Engineer: The target is an HPr domain-containing protein from Pseudomonadota, possibly just one domain of it: MGSDTMTYVSEDAAGAGTQAMDRADQLDETPMSAARTLTIVNRKGLHARASAKFVQLAESFDAEITIARDGMTVGGQSIMGLMMLAAGQGTTIDVSAEGREAEAAMQAIADLVANRFGEEC

The starting binder is a nanobody: QLQLVESGGGLVQAGGSMRLSCAASGTISSEIFGWHRQAPGKQRELVAKIYGTATYYDDSVKGRFTISRDNTKNTVYLQMNSLKVEDTAVYYCAAIEIFSSSTMYWGQGTQVTVSS

Structure prediction before any mutation:
């Protein structure tokens, strides 16, 4: 056990939220989905290295990540997809997360983007 | 190679509190840290994880446990309050270095026993 060595995601028997949780906004529970618009702030934007970091971080959470810009939608597991969005400095991307770790994944991604993907500029 | 050393486990009465510590070797800036636990006869499960300001808690511990990180000490903590007998398990500190090998590193584990 503990064989999920390539991603930091636990195996869990509860694979998805249920309709019995329709009143989750009335309870203080972890959201199963999140959506945010993020502004690209690093000079090079979603170039190859930044896109790789995005994918690596996104895959570290038990959540399905989708990114959209200008009518194009790509998966959070696709470095080439992210690059094709052509999101340069000052542009925005719409990020959606679904799953048990959706809110944590969203916050982590927002932090990565705000921190210029760890780049100096 | 990253090494993780847990401390703080032991025996505690139900309703009590305990804090686990996990010291990481070297300077670590791009890692997800987490606490996992394994009760007898059960699979290891994620309890909490932290990256930057992002945190996640399993529903069974939400509101009772708090994960935190002190970057100046390269140490991650798990504050466990209102402990229950079902929290009895071996607790493991884990880390993944996201932007390189994506290797998951594990501590050796520390026993937490909650008595009624």
């Amino acid at each position: 056990m503990g064989s999920d060595t390539m991603t930091y995601v636990s195996e869990d028997a509860a694979g998805a939220g249920t309709q019995a949780m329709d009143r989750a906004d009335q309870l203080d529970e972890t959201p199963m989905s999140a959506a945010r618009t993020l502004t690209i702030v690093n000079r090079k934007g979603l170039h190859a290295r930044a896109s790789a970091k995005f994918v690596q971080l996104a895959e570290s959470f038990d959540a399905e990540i989708t990114i959209a810009r200008d009518g194009m939608t790509v998966g959070g597991q696709s470095i080439m997809g992210l690059m094709m969005l052509a999101a340069g400095q000052g542009t925005t991307i719409d990020v959606s997360a679904e799953g048990r770790e959706a809110e944590a994944a969203m916050q982590a991604i927002a932090d990565l983007v705000a921190n210029r993907f760890g780049e100096e500029c | 190679q990253l090494q993780l050393v847990e401390s703080g486990g032991g025996l505690v009465q139900a309703g009590g509190s305990m804090r686990l510590s996990c010291a990481a070797s070297g300077t670590i800036s791009s890692e997800i840290f987490g606490w996992h636990r394994q009760a007898p006869g059960k699979q290891r499960e994620l309890v909490a994880k932290i990256y930057g300001t992002a945190t996640y808690y399993d529903d069974s511990v939400k509101g009772r446990f708090t994960i935190s990180r002190d970057n100046t000490k390269n140490t991650v903590y798990l504050q466990m309050n209102s402990l229950k007998v079902e929290d009895t398990a071996v607790y493991y500190c884990a880390a993944i270095e996201i932007f390189s090998s994506s290797t998951m590193y594990w501590g050796q584990g520390t026993q937490v026993t909650v008595s009624s």

How does it sit?

Analyst: Every structure and binding verdict here comes from computation, not experiment. Numbering is sequential along each chain, not an antibody scheme.

In the binder's CDR2 loop, K49 hydrogen-bonds to the target's S60 backbone, rests against F61 and forms a salt bridge with E101. Y51 lies on target L57 and A108, and T53 hydrogen-bonds to target Q107 and D111. A54 fits against target A104, Q107 and A108, while Y56 reaches target R100 and E101. In CDR3, I98 and F99 cover target Q56 and L57. CDR1's I32 meets target F61, and framework K62 hydrogen-bonds to target T30.

Engineer: With that as the incumbent, what does K49I+Y51V+T53K do?

Analyst: It replaces the partners of target E101, L57 and D111. The mutant is a far poorer predicted binder, with no reliable pose. Isoleucine cannot form lysine's salt bridge and valine covers less surface than tyrosine, so several losses may combine.

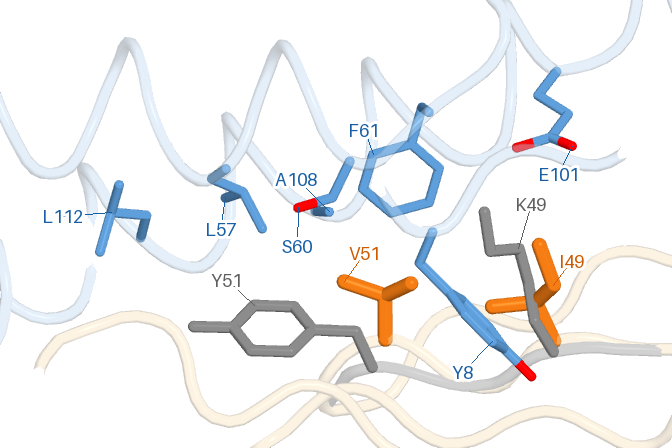
K49I+Y51V is overlaid on the incumbent's pose near target L57, F61 and E101, with old side chains gray, new ones orange and target residues blue. Throughout, dashed lines are the polar contacts of just the one model drawn; the text counts only contacts that most of the models share.

Engineer: And I32A+K49Y+T53R+D58E?

Analyst: I32 and K49 share target F61, T53 bonds to target Q107 and D111, and D58 grazes target R100. This is a much poorer predicted binder, and its placement is uncertain. Arginine might seem suited to target D111, but could be too long for threonine's place.

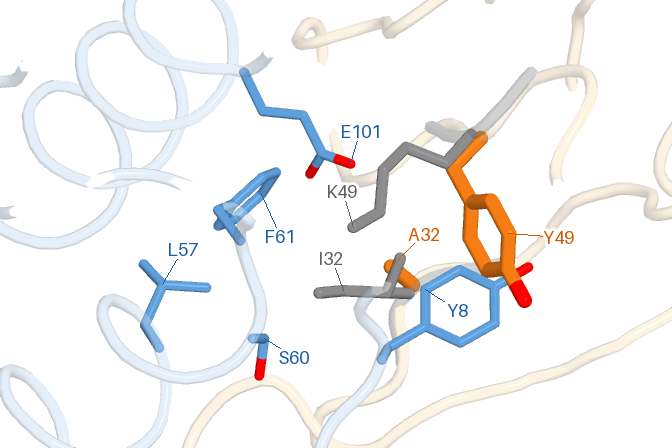
K49Y+I32A is overlaid on the incumbent's pose near target S60, F61 and E101.

Engineer: What about T53S+I96L+F99G+S101R?

Analyst: T53 has its hydrogen bonds, F99 lies against target K53, Q56, L57 and L112, and I96 and S101 lack steady partners. The result is a poorer predicted binder. In a shifted pose, S53 keeps threonine's bonds, L96 meets target T5 and Y8, and G99's backbone bonds to target Q56. R101 finds no steady partner, while I32 trades target F61 for L57. These contacts do not single out a cause.

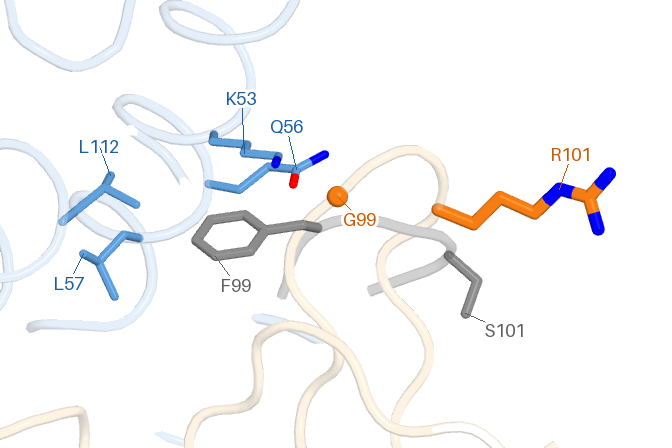
F99G+S101R is shown with target K53, Q56, L57 and L112.

Engineer: How does I32L+F33D+Y51F+Y56E fare?

Analyst: I32 touches target F61, Y51 target L57 and A108, and Y56 target R100 and E101. F33 has no lasting contact. It comes out a far poorer predicted binder, without a dependable pose. Glutamate may repel target E101, and aspartate could disturb the nanobody's own packing.

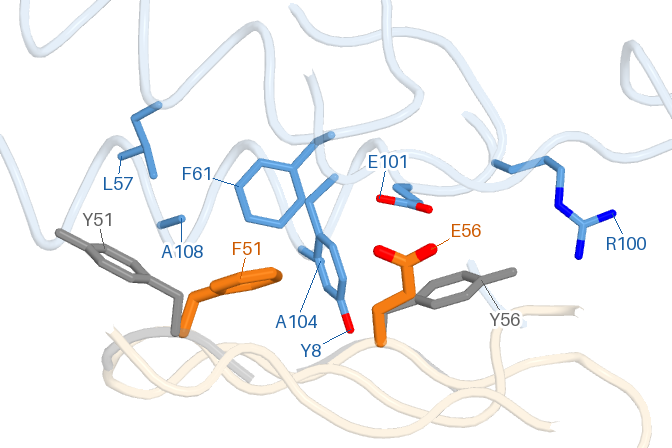
Y51F+Y56E is overlaid on the incumbent's pose near target L57, R100 and E101.

Engineer: What happens with Y56A+I96Y+I98L+M104T?

Analyst: Y56 hydrogen-bonds to target R100, and I98 covers target Q56 and L57. Neither I96 nor M104 engages steadily. The mutant is a poorer predicted binder. As the pose shifts, A56 keeps only target E101, L98 just brushes target L57, and I32 leaves target F61. Y96 and T104 add no steady contacts, so the losses probably go uncompensated.

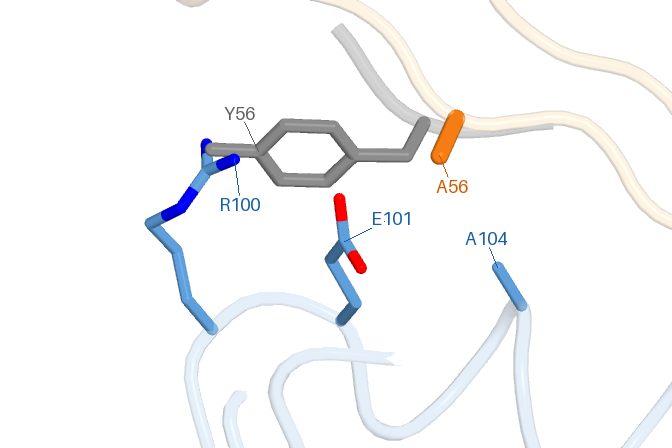
Y56A is shown with target R100, E101 and A104.

Engineer: And I32M+T53Y+D58Q?

Analyst: I32 leans on target F61, T53 bonds to target Q107 and D111, and D58 skims target R100. This makes a much poorer predicted binder, with no trustworthy placement. Since serine preserves the bonds at binder position 53, the site may suit a small hydroxyl side chain, with tyrosine holding its hydroxyl too far out.

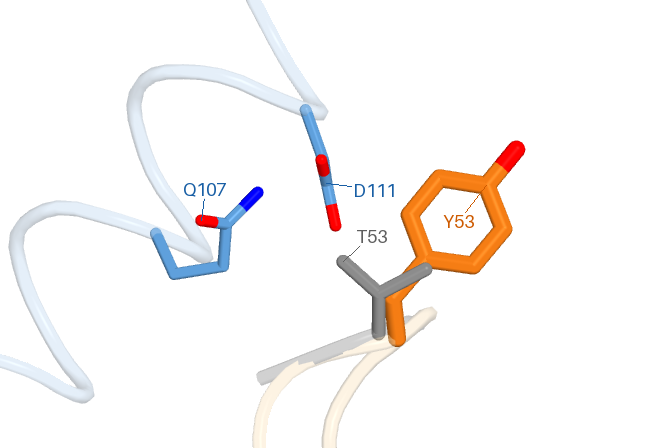
T53Y is overlaid on the incumbent's pose near target Q107 and D111.

Engineer: What does Y51P+Y56L+I98L give?

Analyst: Y51 and I98 share target L57, while Y56 meets target R100 and E101. It gives a far poorer predicted binder whose pose is unresolved. Proline removes an aromatic ring and constrains the backbone, which could distort CDR2.

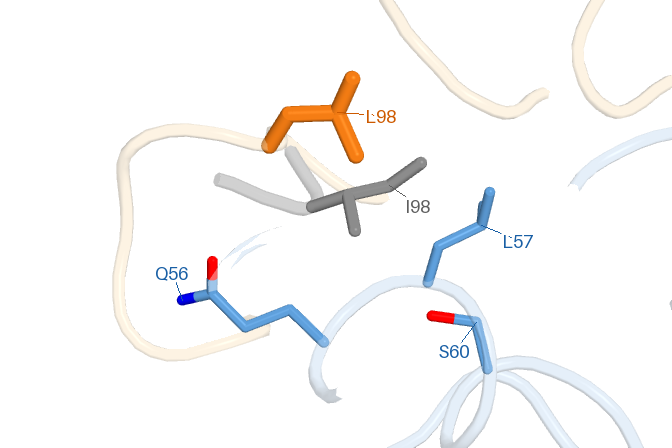
I98L is overlaid on the incumbent's pose near target Q56, L57 and S60.

Engineer: How about K49F+Y51R+I98L?

Analyst: K49 pairs with target E101, and Y51 and I98 rest on target L57. Again the mutant is a much poorer predicted binder, with no clear pose. The chemistry looks reversed: a hydrophobic ring replaces a paired charge, and a charge faces a hydrophobic patch.

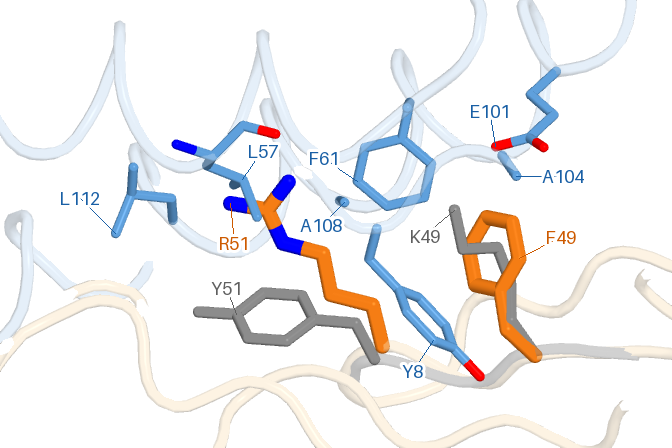
K49F+Y51R is overlaid on the incumbent's pose near target L57, E101 and A108.

Engineer: And F33L+Y51G+D58I?

Analyst: Y51 covers target L57 and A108, D58 only grazes target R100, and F33 has no steady partner. A far poorer predicted binder results, and it cannot be placed reliably. Glycine would leave that patch uncovered, though the other mutations may contribute.

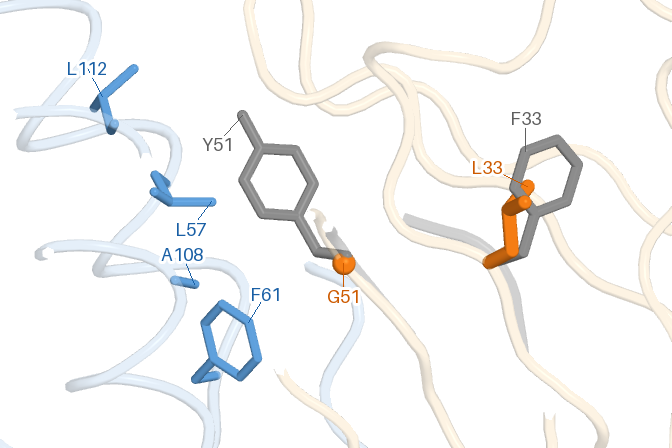
Y51G+F33L is overlaid on the incumbent's pose near target L57, A108 and L112.

Engineer: What about I32V+F99G+S100L+S102A?

Analyst: I32 touches target F61, and F99 spans target K53, Q56, L57 and L112. S100 brushes target Q56, and S102 has no steady contact. This is a far better predicted binder and becomes the incumbent, carrying all four mutations forward.

The pose shifts. G99's backbone hydrogen-bonds to target Q56, which L100 and A102 touch lightly, and V32 grazes target L57 and S60. T53 gains packing against target D111, and I98 against target K53. Removing the ring may let CDR3 settle differently, but F99G also appears in a poorer mutant, so the credit belongs to the combination.

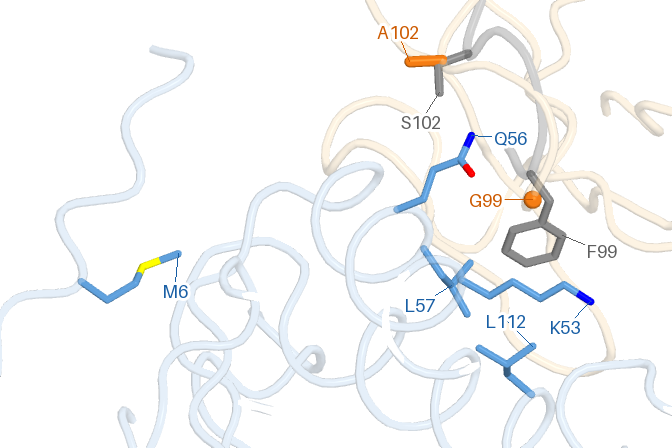
F99G+S102A is shown with target K53, Q56, L57 and L112.

Engineer: From there, what does G52Y+E97H+I98V do?

Analyst: G52 skims target D111, E97's backbone bonds to target Q56, and I98 covers target K53, Q56 and L57. The mutant is a poorer predicted binder. In a shifted pose, Y52 lies against target D111 and N115 and hydrogen-bonds to the latter. However, H97 loses the backbone bond, V98 loses target Q56, and A54 leaves target A104. Those losses may outweigh the gains.

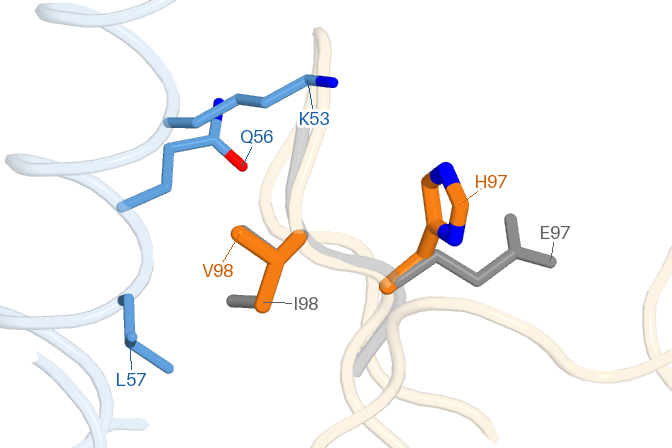
I98V+E97H is shown near target K53, Q56 and L57, with the incumbent overlaid on the mutant's pose.

Engineer: And K49F+Y51I+T55W?

Analyst: K49 still holds target S60, F61 and E101, Y51 covers target L57 and A108, and T55 grazes target A104. This one is a much poorer predicted binder, lacking a credible pose. Hydrophobic bulk probably cannot stand in for lysine's polar bonds.

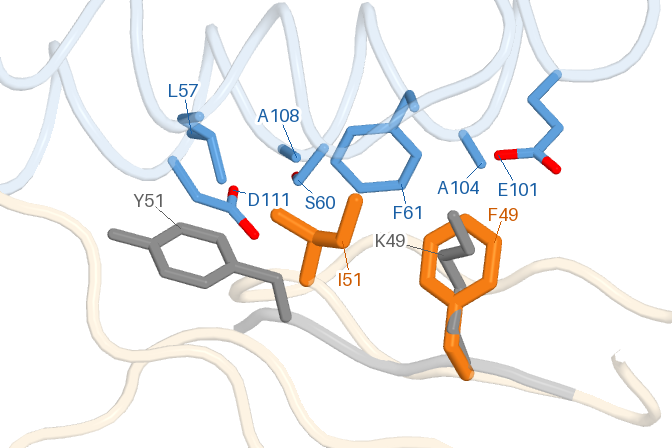
K49F+Y51I is overlaid on the incumbent's pose near target L57, F61 and E101.

Engineer: How does K49F+Y51W+L100I compare?

Analyst: K49 and Y51 have those same partners, and L100 brushes target Q56. It is a far poorer predicted binder than the incumbent, with uncertain placement. Keeping binder position 51 aromatic is not enough here, perhaps because tryptophan is too large or the salt bridge is missing.

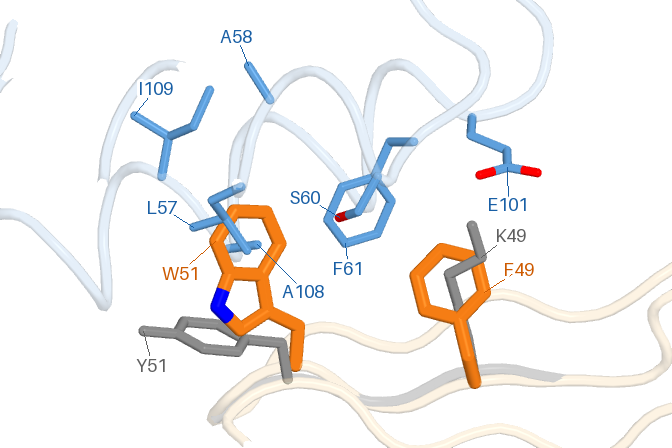
K49F+Y51W is overlaid on the incumbent's pose near target L57, E101 and A108.

Engineer: What happens with Y56R+E97R+L100I?

Analyst: In this incumbent, Y56 rests on target R100 and E101, E97's backbone bonds to target Q56, and L100 skims that glutamine. The mutant is a much poorer predicted binder. R56 does form a salt bridge with target E101, and Y51 gains target L112, but R97 loses the backbone bond. Added positive charge near target R100 might also hurt, though the contacts hardly explain so large a drop.

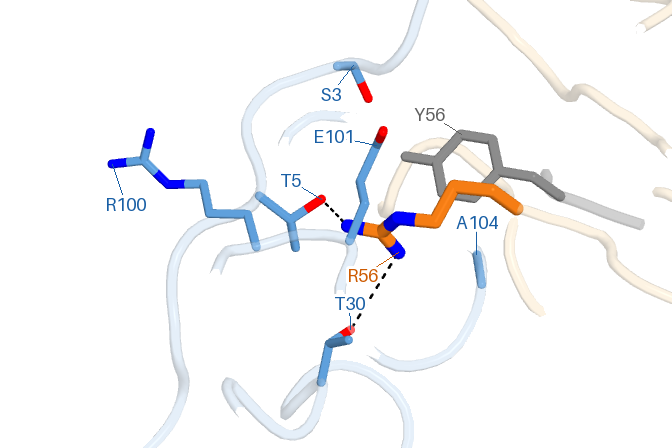
Y56R is shown with target T30, R100, E101 and A104.

Engineer: And K49P+Y51T+Y56R+L100I?

Analyst: K49 and Y56 share target E101, Y51 lies on target L57 and A108, and L100 grazes target Q56. This yields a far poorer predicted binder with no settled pose. Proline cannot supply lysine's charge, and threonine probably covers too little of the hydrophobic patch.

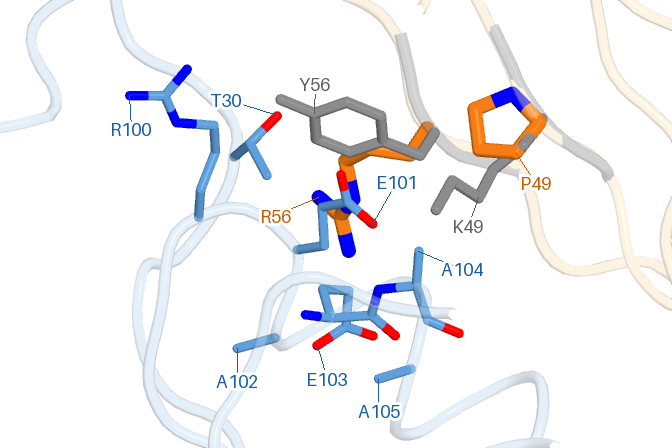
Y56R+K49P is overlaid on the incumbent's pose near target R100, E101 and A104.

Engineer: What about Y56N+I96S+I98S?

Analyst: Y56 leans on target R100 and E101, I96 brushes target Q56 and S60, and I98 covers target K53, Q56 and L57. It is a much poorer predicted binder, and its pose is unreliable. Small polar replacements likely give up too much packing, particularly against target L57.

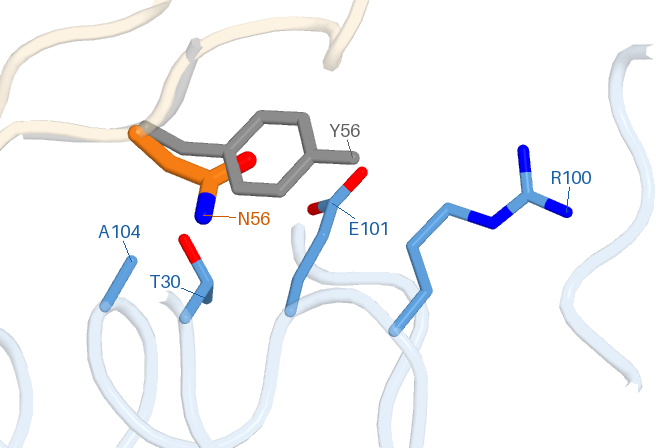
Y56N is overlaid on the incumbent's pose near target R100, E101 and A104.

Engineer: And Y56A+I96K+I98L?

Analyst: The same contacts are at stake: Y56 with target R100 and E101, and I96 and I98 along the target helix bearing Q56. The mutant is a better predicted binder and takes over as incumbent with all three mutations.

In a shifted pose, K96 lies along target Q56 and hydrogen-bonds to its backbone and to target S60. A56 meets target F61 and E101, and L98 keeps isoleucine's partners. Y51 gains target L112, L100 reaches target R49, and D59 forms a salt bridge with target R100. T53 loses its packing on target D111, and K62 its bond to target T30.

Y56A+I98L also occurs in an earlier, poorer mutant, so lysine's long reach and hydrogen-bonding tip plausibly help. The backgrounds differ, however, so its effect is not isolated.

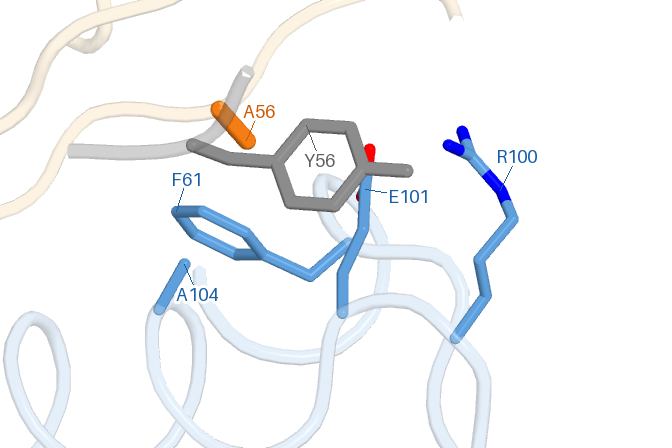
Y56A is shown with target F61, R100, E101 and A104.

Engineer: What does K49M+A56S+K96T do?

Analyst: K49 engages target S60, F61 and E101, A56 shares the latter two, and K96 bonds to target Q56 and S60. The outcome is a far poorer predicted binder. It adopts a different pose, with M49 against target M80, G81 and M84, and S56 grazing target M80. T96 touches target M84 and A86 and bonds to the former's backbone. Losing both lysines probably removes the polar anchors for the original site.

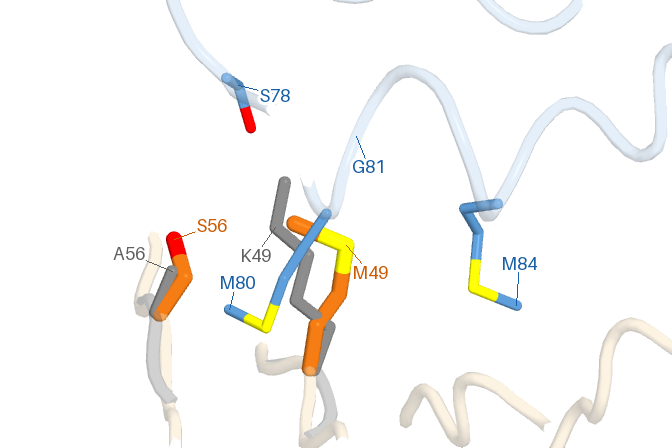
K49M+A56S is shown near target M80, G81 and M84, with the incumbent overlaid on the mutant's pose.

Engineer: Which design is best overall?

Analyst: The incumbent carrying I32V+Y56A+I96K+I98L+F99G+S100L+S102A is a far better predicted binder than the start, with a confidently modelled interface. Its sequence is: QLQLVESGGGLVQAGGSMRLSCAASGTISSEVFGWHRQAPGKQRELVAKIYGTATAYDDSVKGRFTISRDNTKNTVYLQMNSLKVEDTAVYYCAAKELGLSATMYWGQGTQVTVSS

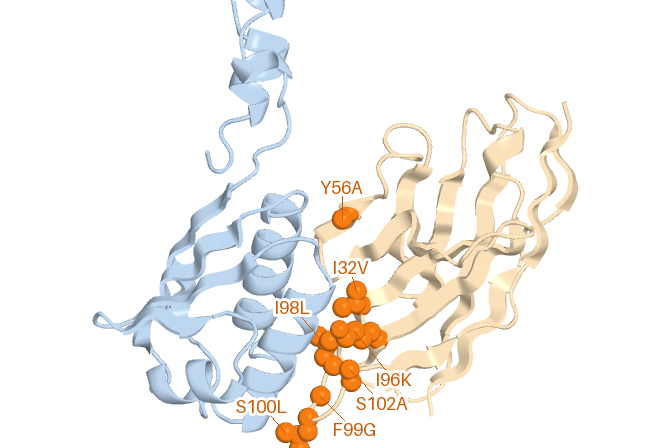
The whole final complex is shown with the target pale blue, the binder pale orange and side chains that differ from the start as orange spheres.

Engineer: So what does this target want from a binder?

Analyst: The predictions favor keeping the CDR2 core: lysine at 49 for target S60, F61 and E101, tyrosine at 51 over target L57, A108 and L112, and a small hydroxyl side chain at 53 for target Q107 and D111. Binder A54 fits against the same helix, and framework D59 pairs with target R100.

In CDR3, they favor lysine at 96 for target Q56 and S60, and leucine or isoleucine at 98 over target K53, Q56 and L57. Glycine at 99 bonds through its backbone to target Q56, accompanied by leucine at 100 on target R49 and alanine at 102 on target Q56. Binder G99 and A56 appear in both better and poorer mutants, so context matters.

Because the mutations come in groups, each preference is an inference. Still, the predictions argue against replacing binder K49 or Y51, putting bulk at 53, placing a charge at 56, or making 98 small and polar.